# Nanobody variants against a bacterial DUF4242 domain-containing protein

Target, a bacterial DUF4242 domain-containing protein: MDRYVVERTLPGAGSLSEQELHDISAKSNEVLAGMDDIAWVESYVTDDKLYCVYEADDPAQIEQHAAEGGFPCDRVSAVRGTISPESGR

Starting nanobody, numbered sequentially along its chain: EVQLVESGGGLVQPGGSLRLSCAASGFDFDYAEMSWVRQAPGKGLEWIGRIILADITSYNPSLKSLVTISRDNSKNTLYLQMNSLRAEDTATYYCAKAKRASGNPELYLRALDYWGQGTTVTVSS

Modelled complex:
């Protein structure tokens, strides 16, 4: 599986309630339970965007997850590498 | 241009059920935060509930046992199902759209930027 970052535009995303974020997460898990070769790693909720991280064999599965779950899918970017403070040592 | 047109109102007997529709155009309907709001004669606006992305719904606690919000993205249509209707449910019902999601219940009505013309429901013998 390769790693992908998905951008989702959602104006006001950072103001969603904790219960609404829980319910969105549960919906994502429900859709993923019916899919093979895709795993949700984590998502970052910002003021007007979500940045979601997946591992998948094919980015088409990420698009399928978005379509089935009713999530925006603006851009899917393949991760080519990772850097951190440790990388600079 | 954003347009919202409600329909399905009318006269219904107490204990009855009714489904209201809101035809939407001029925006990306599938992910929009949309709400139903009502106004009884001589009263202020009362927020009923909303739907957000992934068809997640939330409701006014005093109404949540009586109403269900859904939408059909293939028809760009928002629905309000009302059951066990009472005379106090007599009102004009509006669908409305927010530009931005909000999780603060005190701001729900003030966050609604676009409104339909409303459809009238009368619950009476």
């Amino acid at each position: 599986m390769d790693r992908y970052v998905v951008e989702r535009t959602l104006p006001g995303a950072g103001s969603l309630s904790e219960q609404e974020l829980h319910d969105i997460s549960a919906k994502s898990n429900e859709v993923l339970a019916g899919m093979d070769d895709i795993a949700w790693v984590e998502s970052y909720v910002t003021d007007d965007k979500l940045y979601c991280v997946y591992e998948a064999d094919d980015p088409a599965q990420i698009e399928q997850h978005a379509a089935e779950g009713g999530f925006p899918c603006d851009r899917v970017s393949a991760v080519r590498g990772t850097i951190s403070p440790e990388s600079g040592r | 241009e954003v347009q919202l047109v409600e329909s399905g109102g009318g006269l219904v007997q107490p204990g009855g059920s009714l489904r209201l529709s809101c035809a939407a155009s001029g925006f990306d309907f599938d992910y929009a935060e949309m709400s139903w709001v009502r106004q009884a004669p001589g009263k202020g606006l009362e927020w009923i509930g909303r739907i957000i992305l992934a068809d997640i719904t939330s409701y006014n606690p005093s109404l949540k046992s009586l109403v269900t919000i859904s939408r059909d993205n293939s028809k760009n249509t928002l629905y309000l199902q009302m059951n066990s209707l009472r005379a106090e449910d007599t009102a004009t019902y509006y669908c409305a759209k927010a530009k931005r999601a909000s999780g603060n219940p005190e701001l729900y009505l003030r966050a609604l930027d676009y409104w339909g013309q409303g459809t009238t429901v009368t619950v009476s013998s």

All structures and binding effects described here were computed, and none was measured.

## Trial 1: Arg50Gln

The swap Arg50Gln, in the binder's CDR2 loop, made predicted affinity fall sharply. Arg50 had formed a salt bridge with Glu20, on a helix of the target. With glutamine there, the nanobody could not be placed reliably on the target, so its new contacts were unknown. Glutamine is shorter than arginine and uncharged, which suggested that this position needed reach, positive charge or both. The starting sequence remained the best design so far.

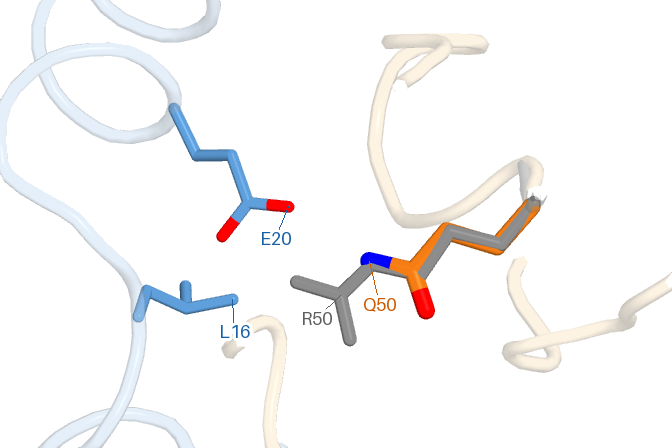
Arg50Gln laid onto the earlier design's pose, with the old side chain in gray, the new one in orange, and target residues Leu16 and Glu20 in blue. The close-ups each come from a single predicted structure, whose polar contacts are dashed; the text counts only contacts that most of the models share.

## Trial 2: Ala54Leu

With Ala54Leu in CDR2, the nanobody was predicted to bind more weakly. Ala54 had rested against the target's Phe71 and made a backbone-to-backbone hydrogen bond with its Gly70. Leucine kept the Phe71 contact and reached target Ile24 and Lys27, but the hydrogen bond disappeared. The larger side chain probably held the two backbones apart, at a cost that the added packing did not repay. Alanine was retained.

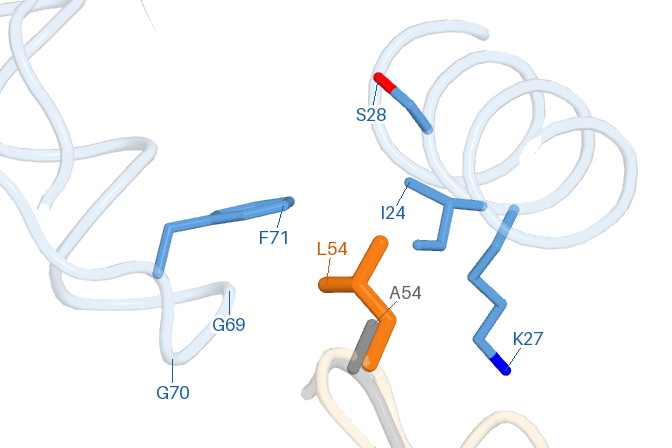
Ala54Leu among target residues including Ile24, Lys27, Gly70 and Phe71.

## Trial 3: Arg100Ile

Predicted affinity fell with Arg100Ile, in CDR3. The arginine had lain along the target's loop residues Pro11 and Gly12 and formed a salt bridge with its Asp48. Isoleucine found no lasting contact, and the neighboring binder residue Ala101 lost its backbone hydrogen bond to target Pro11. Arginine offers a long stem for packing and a charged tip, and together these may have held this stretch of CDR3 against the target. The swap was dropped.

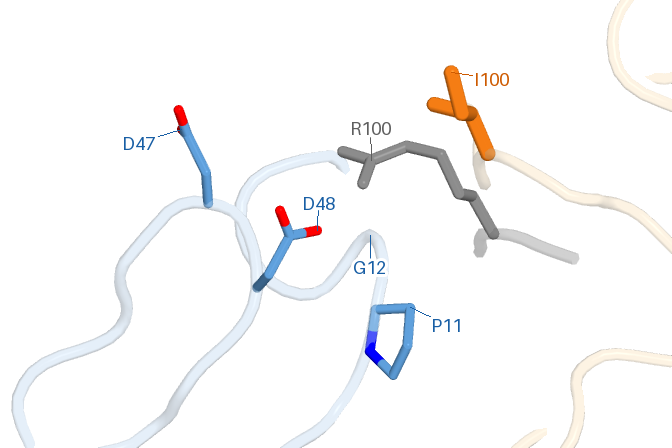
Arg100Ile with target residues Pro11, Gly12, Asp47 and Asp48.

## Trial 4: Tyr31Arg

The CDR1 swap Tyr31Arg left predicted affinity about the same. Tyrosine had covered Gly70, Phe71 and Pro72 in a target loop. Of these, arginine kept only Pro72, but it added a hydrogen bond to the backbone of target Thr9 and a salt bridge with target Asp74. Elsewhere, hydrogen bonds appeared between the binder's Ala54 backbone and target Lys27, and between binder Ser58 and target Glu20. The polar gains seemed to balance the lost aromatic packing. The best design so far kept Tyr31.

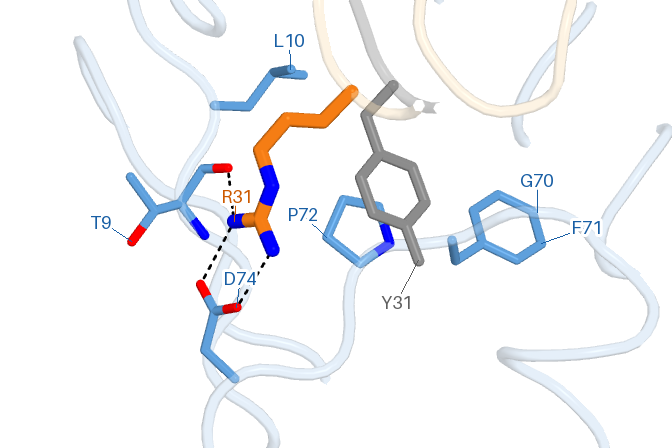
Tyr31Arg beside target residues including Thr9, Phe71, Pro72 and Asp74.

## Trial 5: Ile56Ala

Shortening a CDR2 side chain with Ile56Ala lowered predicted affinity. Isoleucine had packed against Asp23 and Ile24 on the target helix, whereas alanine only grazed those residues and nearby Glu20. A methyl group was probably too small to bury this part of the helix surface, and Ile56 stayed.

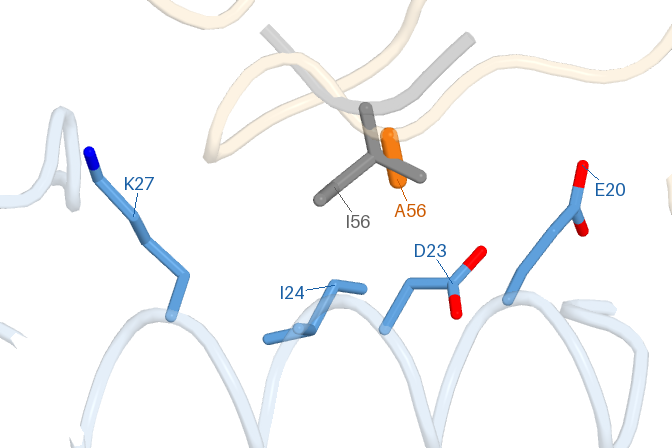
Ile56Ala with target residues Glu20, Asp23, Ile24 and Lys27.

## Trial 6: Leu53Phe

The variant carrying Leu53Phe in CDR2 was predicted to bind more tightly. Leucine had sat in a hydrophobic patch formed by the target's Leu10, Ile24 and Phe71. Phenylalanine kept these partners and extended to target Leu16. The binder also gained hydrogen bonds from the Ala54 backbone to target Lys27 and from Ser58 to target Glu20. Those same bonds had appeared in trial 4 without a net benefit, so fuller coverage of the patch by the ring was the likelier explanation. This variant became the best design so far.

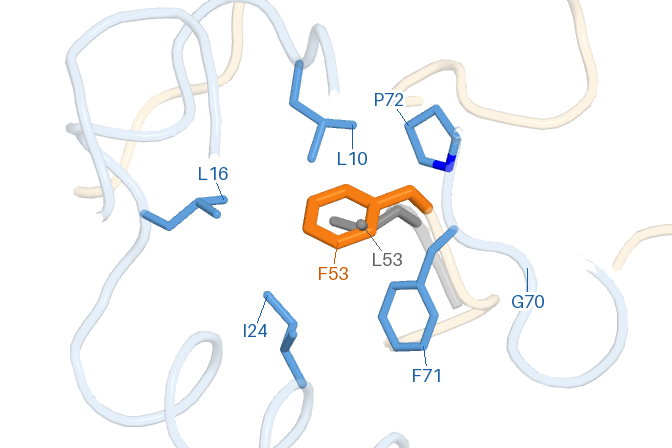
Leu53Phe among target residues including Leu10, Leu16, Ile24 and Phe71.

## Trial 7: Phe53Ile

At the same position, Phe53Ile made predicted affinity fall. Isoleucine still touched the target's Leu10, Ile24 and Phe71 and picked up its Pro72, but no longer reached its Leu16. Both aliphatic residues had now missed Leu16 and fared worse than phenylalanine, suggesting that size and shape mattered here as well as hydrophobicity. Phe53 was carried forward.

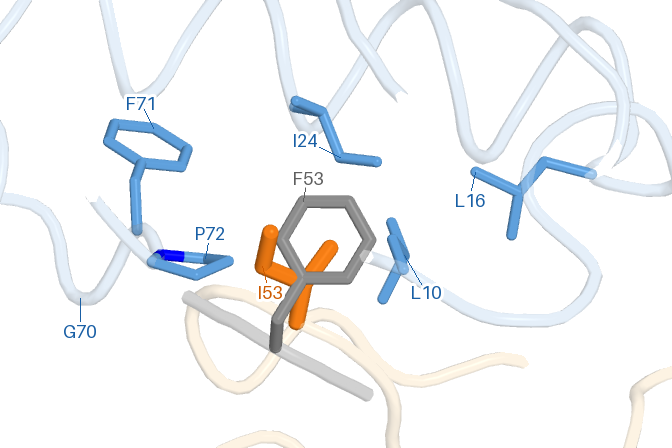
Phe53Ile with target residues including Leu10, Leu16, Ile24, Phe71 and Pro72.

## Trial 8: Ala101His

Predicted affinity rose with Ala101His, in CDR3. Alanine had made a backbone-to-backbone hydrogen bond with target Pro11 and leaned on target Gly12. Histidine preserved both, packed against target Leu16 and hydrogen-bonded to target Glu20, while its backbone bonded to target Ser15. Binder residues Ile52 and Ser58 lost their own contacts with Glu20. The imidazole ring can both pack and hydrogen-bond, which probably suited a spot where a leucine lay near a glutamate. The best design so far now carried Phe53 and His101.

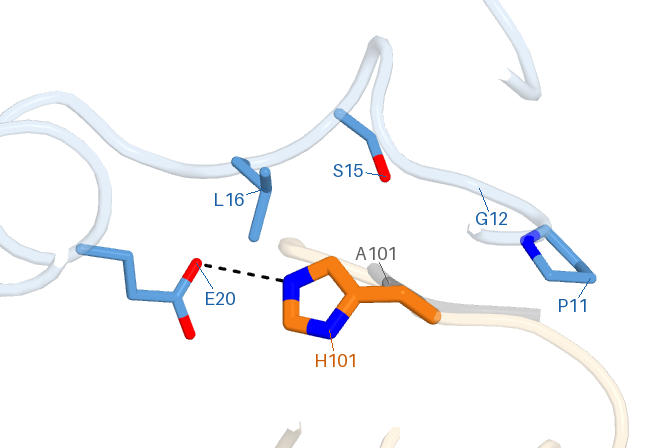
Ala101His with target residues Pro11, Gly12, Ser15, Leu16 and Glu20.

## Trial 9: His101Thr

His101Thr gave a nanobody predicted to bind more weakly. Threonine kept the backbone bond to target Pro11 and the packing against target Gly12 and Leu16, and its hydroxyl added a bond to the Pro11 backbone. The hydrogen bonds to target Ser15 and Glu20 were lost, although binder Ser58 regained its bond to Glu20. Threonine appeared too short to link the target's loop and helix as histidine had. His101 was kept.

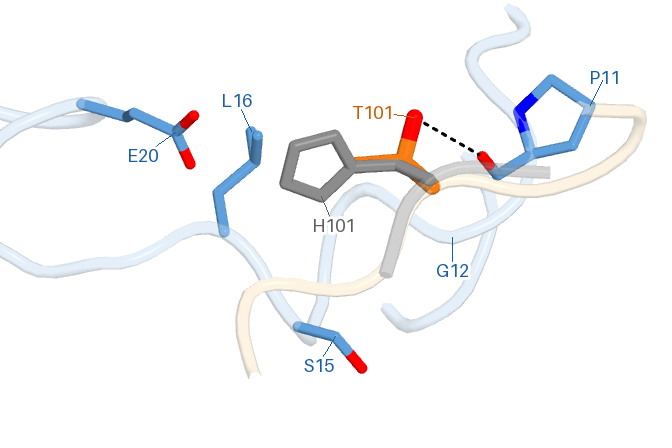
His101Thr beside target residues Pro11, Gly12, Ser15, Leu16 and Glu20.

## Trial 10: Phe53Ile/Arg100Tyr

The paired swaps Phe53Ile/Arg100Tyr, in CDR2 and CDR3, caused a large fall in predicted affinity. Ile53 again exchanged target Leu16 for Pro72. Tyr100 lay against target Pro11 but lacked arginine's contact with Gly12 and its salt bridge to Asp48. New packing of binder Ile52 on target Glu20, and of binder Ala54 on target Lys27, did not compensate. Phe53Ile alone had cost less in an earlier background, so both swaps probably contributed, though Arg100Tyr was not tried separately. Neither was kept.

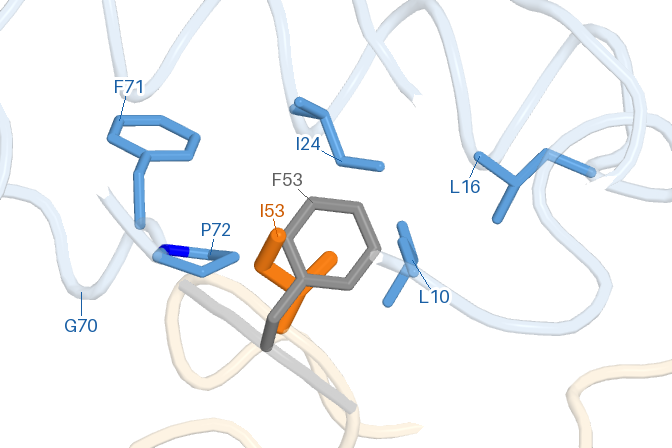
Phe53Ile among target residues including Leu16, Ile24, Phe71 and Pro72.

## Trial 11: Phe53Leu/His101Pro

With Phe53Leu/His101Pro, the nanobody was predicted to bind far more weakly. Leu53 fell short of target Leu16, and Pro101 kept only a contact with target Gly12. Proline has no backbone NH to donate, which could explain the missing hydrogen bond to target Pro11. Binder Arg100 also came away from target Pro11 and Gly12, and binder Ala54 lost its bond to target Lys27, while binder Ile52 settled against target Glu20 and Ile24. Both loops seemed disturbed, and the loss could not be assigned to one swap. The best design so far was unchanged.

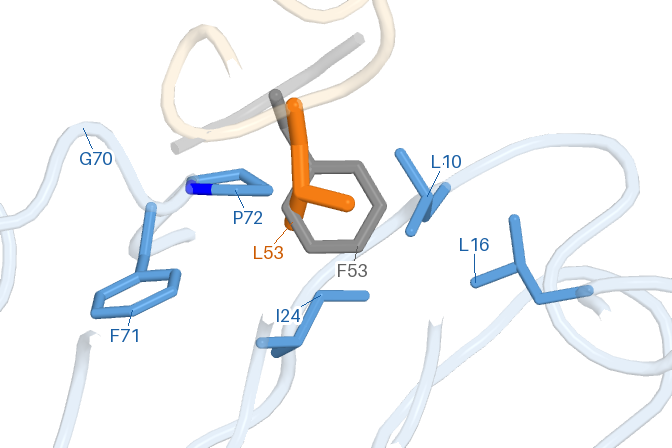
Phe53Leu with target residues including Leu10, Leu16, Ile24 and Phe71.

## Trial 12: Ala54Val/His101Ala

Predicted affinity fell steeply with Ala54Val/His101Ala. Valine touched the target's Lys27, Gly70 and Phe71, but the backbone hydrogen bonds that Ala54 had made to Lys27 and Gly70 were gone. Ala101 held on to target Pro11 and Gly12 and gave up Ser15, Leu16 and Glu20, while binder Ile52 and Ser58 resumed contact with that glutamate. Removing histidine undid the favorable swap of trial 8, and valine probably added to the cost by crowding the backbone, as leucine seemed to in trial 2. Both swaps were discarded.

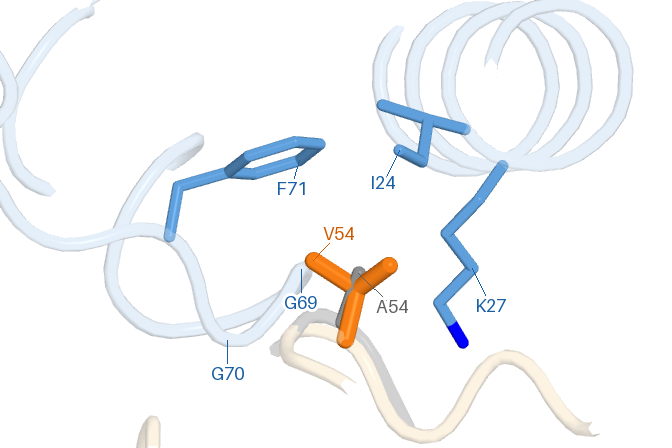
Ala54Val among target residues including Ile24, Lys27, Gly70 and Phe71.

## Trial 13: Ser102Pro/Gly103Pro

The adjacent CDR3 swaps Ser102Pro/Gly103Pro raised predicted affinity. Both positions only brushed target Ser15, before and after, and the only gain was a hydrogen bond from binder Ser58 to target Glu20. The contacts did little to explain the result. Prolines restrict backbone motion and may have steadied the loop beside Arg100 and His101, but neither swap was tested alone. Both joined Phe53 and His101 in the best design so far.

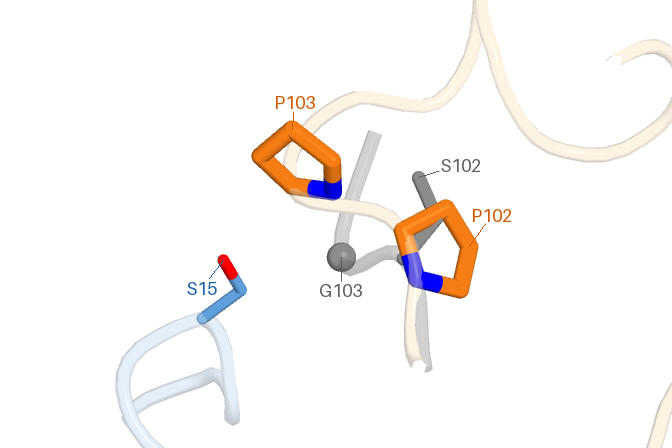
Ser102Pro/Gly103Pro beside target residue Ser15.

## Trial 14: Ser58Lys/Pro103Leu

Ser58Lys/Pro103Leu, spanning CDR2 and CDR3, was predicted to weaken binding. Serine's hydrogen bond to target Glu20 vanished, and lysine found no stable partner despite a charge that could have complemented the glutamate. Leu103, like the proline it replaced, merely skimmed target Ser15. The lost bond, a looser CDR3 or both could have been responsible. Ser58 and Pro103 stayed.

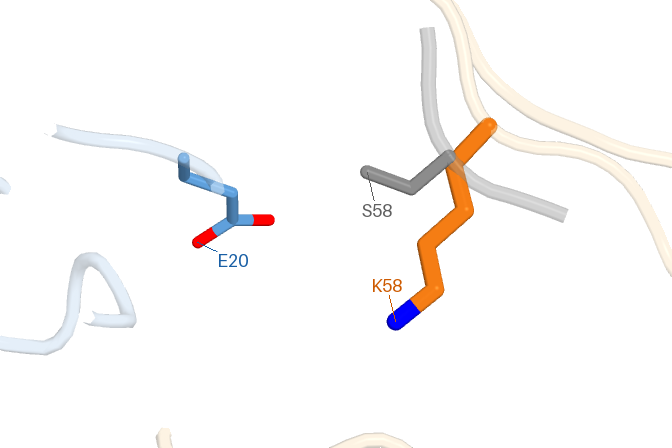
Ser58Lys with target residue Glu20.

## Trial 15: Arg100Gly/Pro103Val

A large fall in predicted affinity followed Arg100Gly/Pro103Val in CDR3. Glycine had no side chain to pair with target Asp48 and kept only a faint contact with target Pro11. Binder His101, although unchanged, lost its packing against target Ser15 and Leu16 and its hydrogen bond to target Glu20. Position 103 remained at the fringe of Ser15. As in trial 3, losing the arginine coincided with lost contacts next door, consistent with an anchoring role, though the valine's share could not be separated. The pair was rejected.

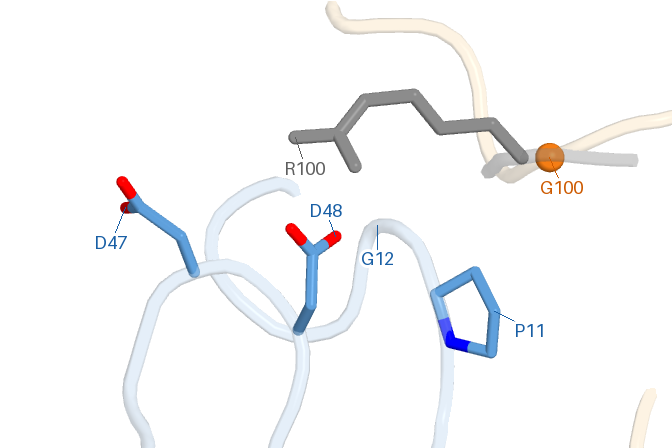
Arg100Gly with target residues Pro11, Gly12, Asp47 and Asp48.

## Trial 16: Phe53Leu/His101Pro

Applied this time to the design carrying Pro102 and Pro103, Phe53Leu/His101Pro made predicted affinity fall sharply. Leucine lost the ring's contacts with target Leu16 and Pro72. Pro101 touched target Gly12 and made a backbone hydrogen bond to target Ser15, but lacked histidine's bonds to target Pro11 and Glu20 and its packing against Leu16. Binder Arg100 again lifted off target Pro11 and Gly12. Binder Ile52 gained contacts with target Leu16, Glu20 and Ile24, evidently too little to offset these losses. Neither swap was carried forward.

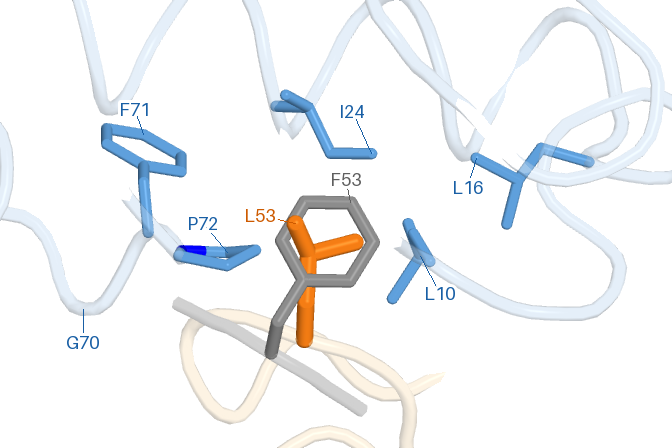
Phe53Leu among target residues including Leu10, Leu16, Phe71 and Pro72.

## The final design and what the predictions favored

The best design overall came from trial 13 and carried Leu53Phe/Ala101His/Ser102Pro/Gly103Pro. It was predicted to bind far more tightly than the starting nanobody, and its interface was modelled with confidence.

Final sequence: EVQLVESGGGLVQPGGSLRLSCAASGFDFDYAEMSWVRQAPGKGLEWIGRIIFADITSYNPSLKSLVTISRDNSKNTLYLQMNSLRAEDTATYYCAKAKRHPPNPELYLRALDYWGQGTTVTVSS

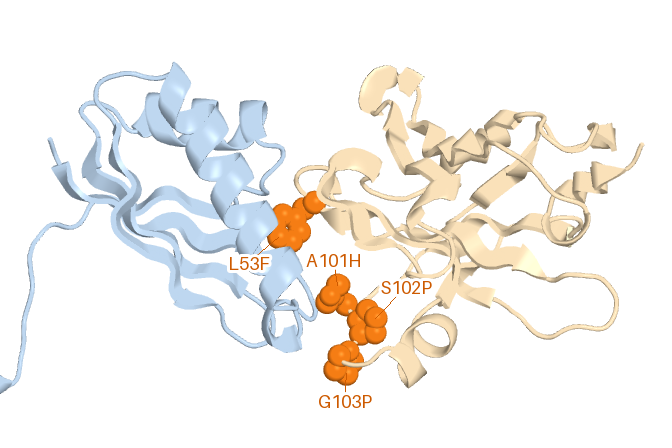
The whole final complex, with the target in pale blue, the binder in pale orange, and the side chains that differ from the start as orange spheres.

In CDR2, the predictions favored an aromatic ring at position 53, broad enough to span the target's Leu10, Leu16, Ile24, Phe71 and Pro72. Beside it they favored a small Ala54, whose backbone could bond to target Lys27 and Gly70, and a bulkier hydrophobic Ile56 against the helix. Target Glu20 was best served by a salt bridge from binder Arg50, with hydrogen bonds from Ser58 and His101.

In CDR3, they favored a long, positive Arg100 reaching target Asp48, followed by a histidine that bonded to the target's Pro11 backbone while also reaching its Leu16 and Glu20. Prolines at binder positions 102 and 103 helped as a pair, perhaps by stiffening the loop. Position 31 in CDR1 was more tolerant, accepting either tyrosine's packing or arginine's polar contacts.

The predictions argued against replacing the binder's Arg50 or Arg100, shrinking positions 53, 56 or 101, and enlarging position 54. Proline at 101 also looked unfavorable, although it was only ever tried alongside another swap.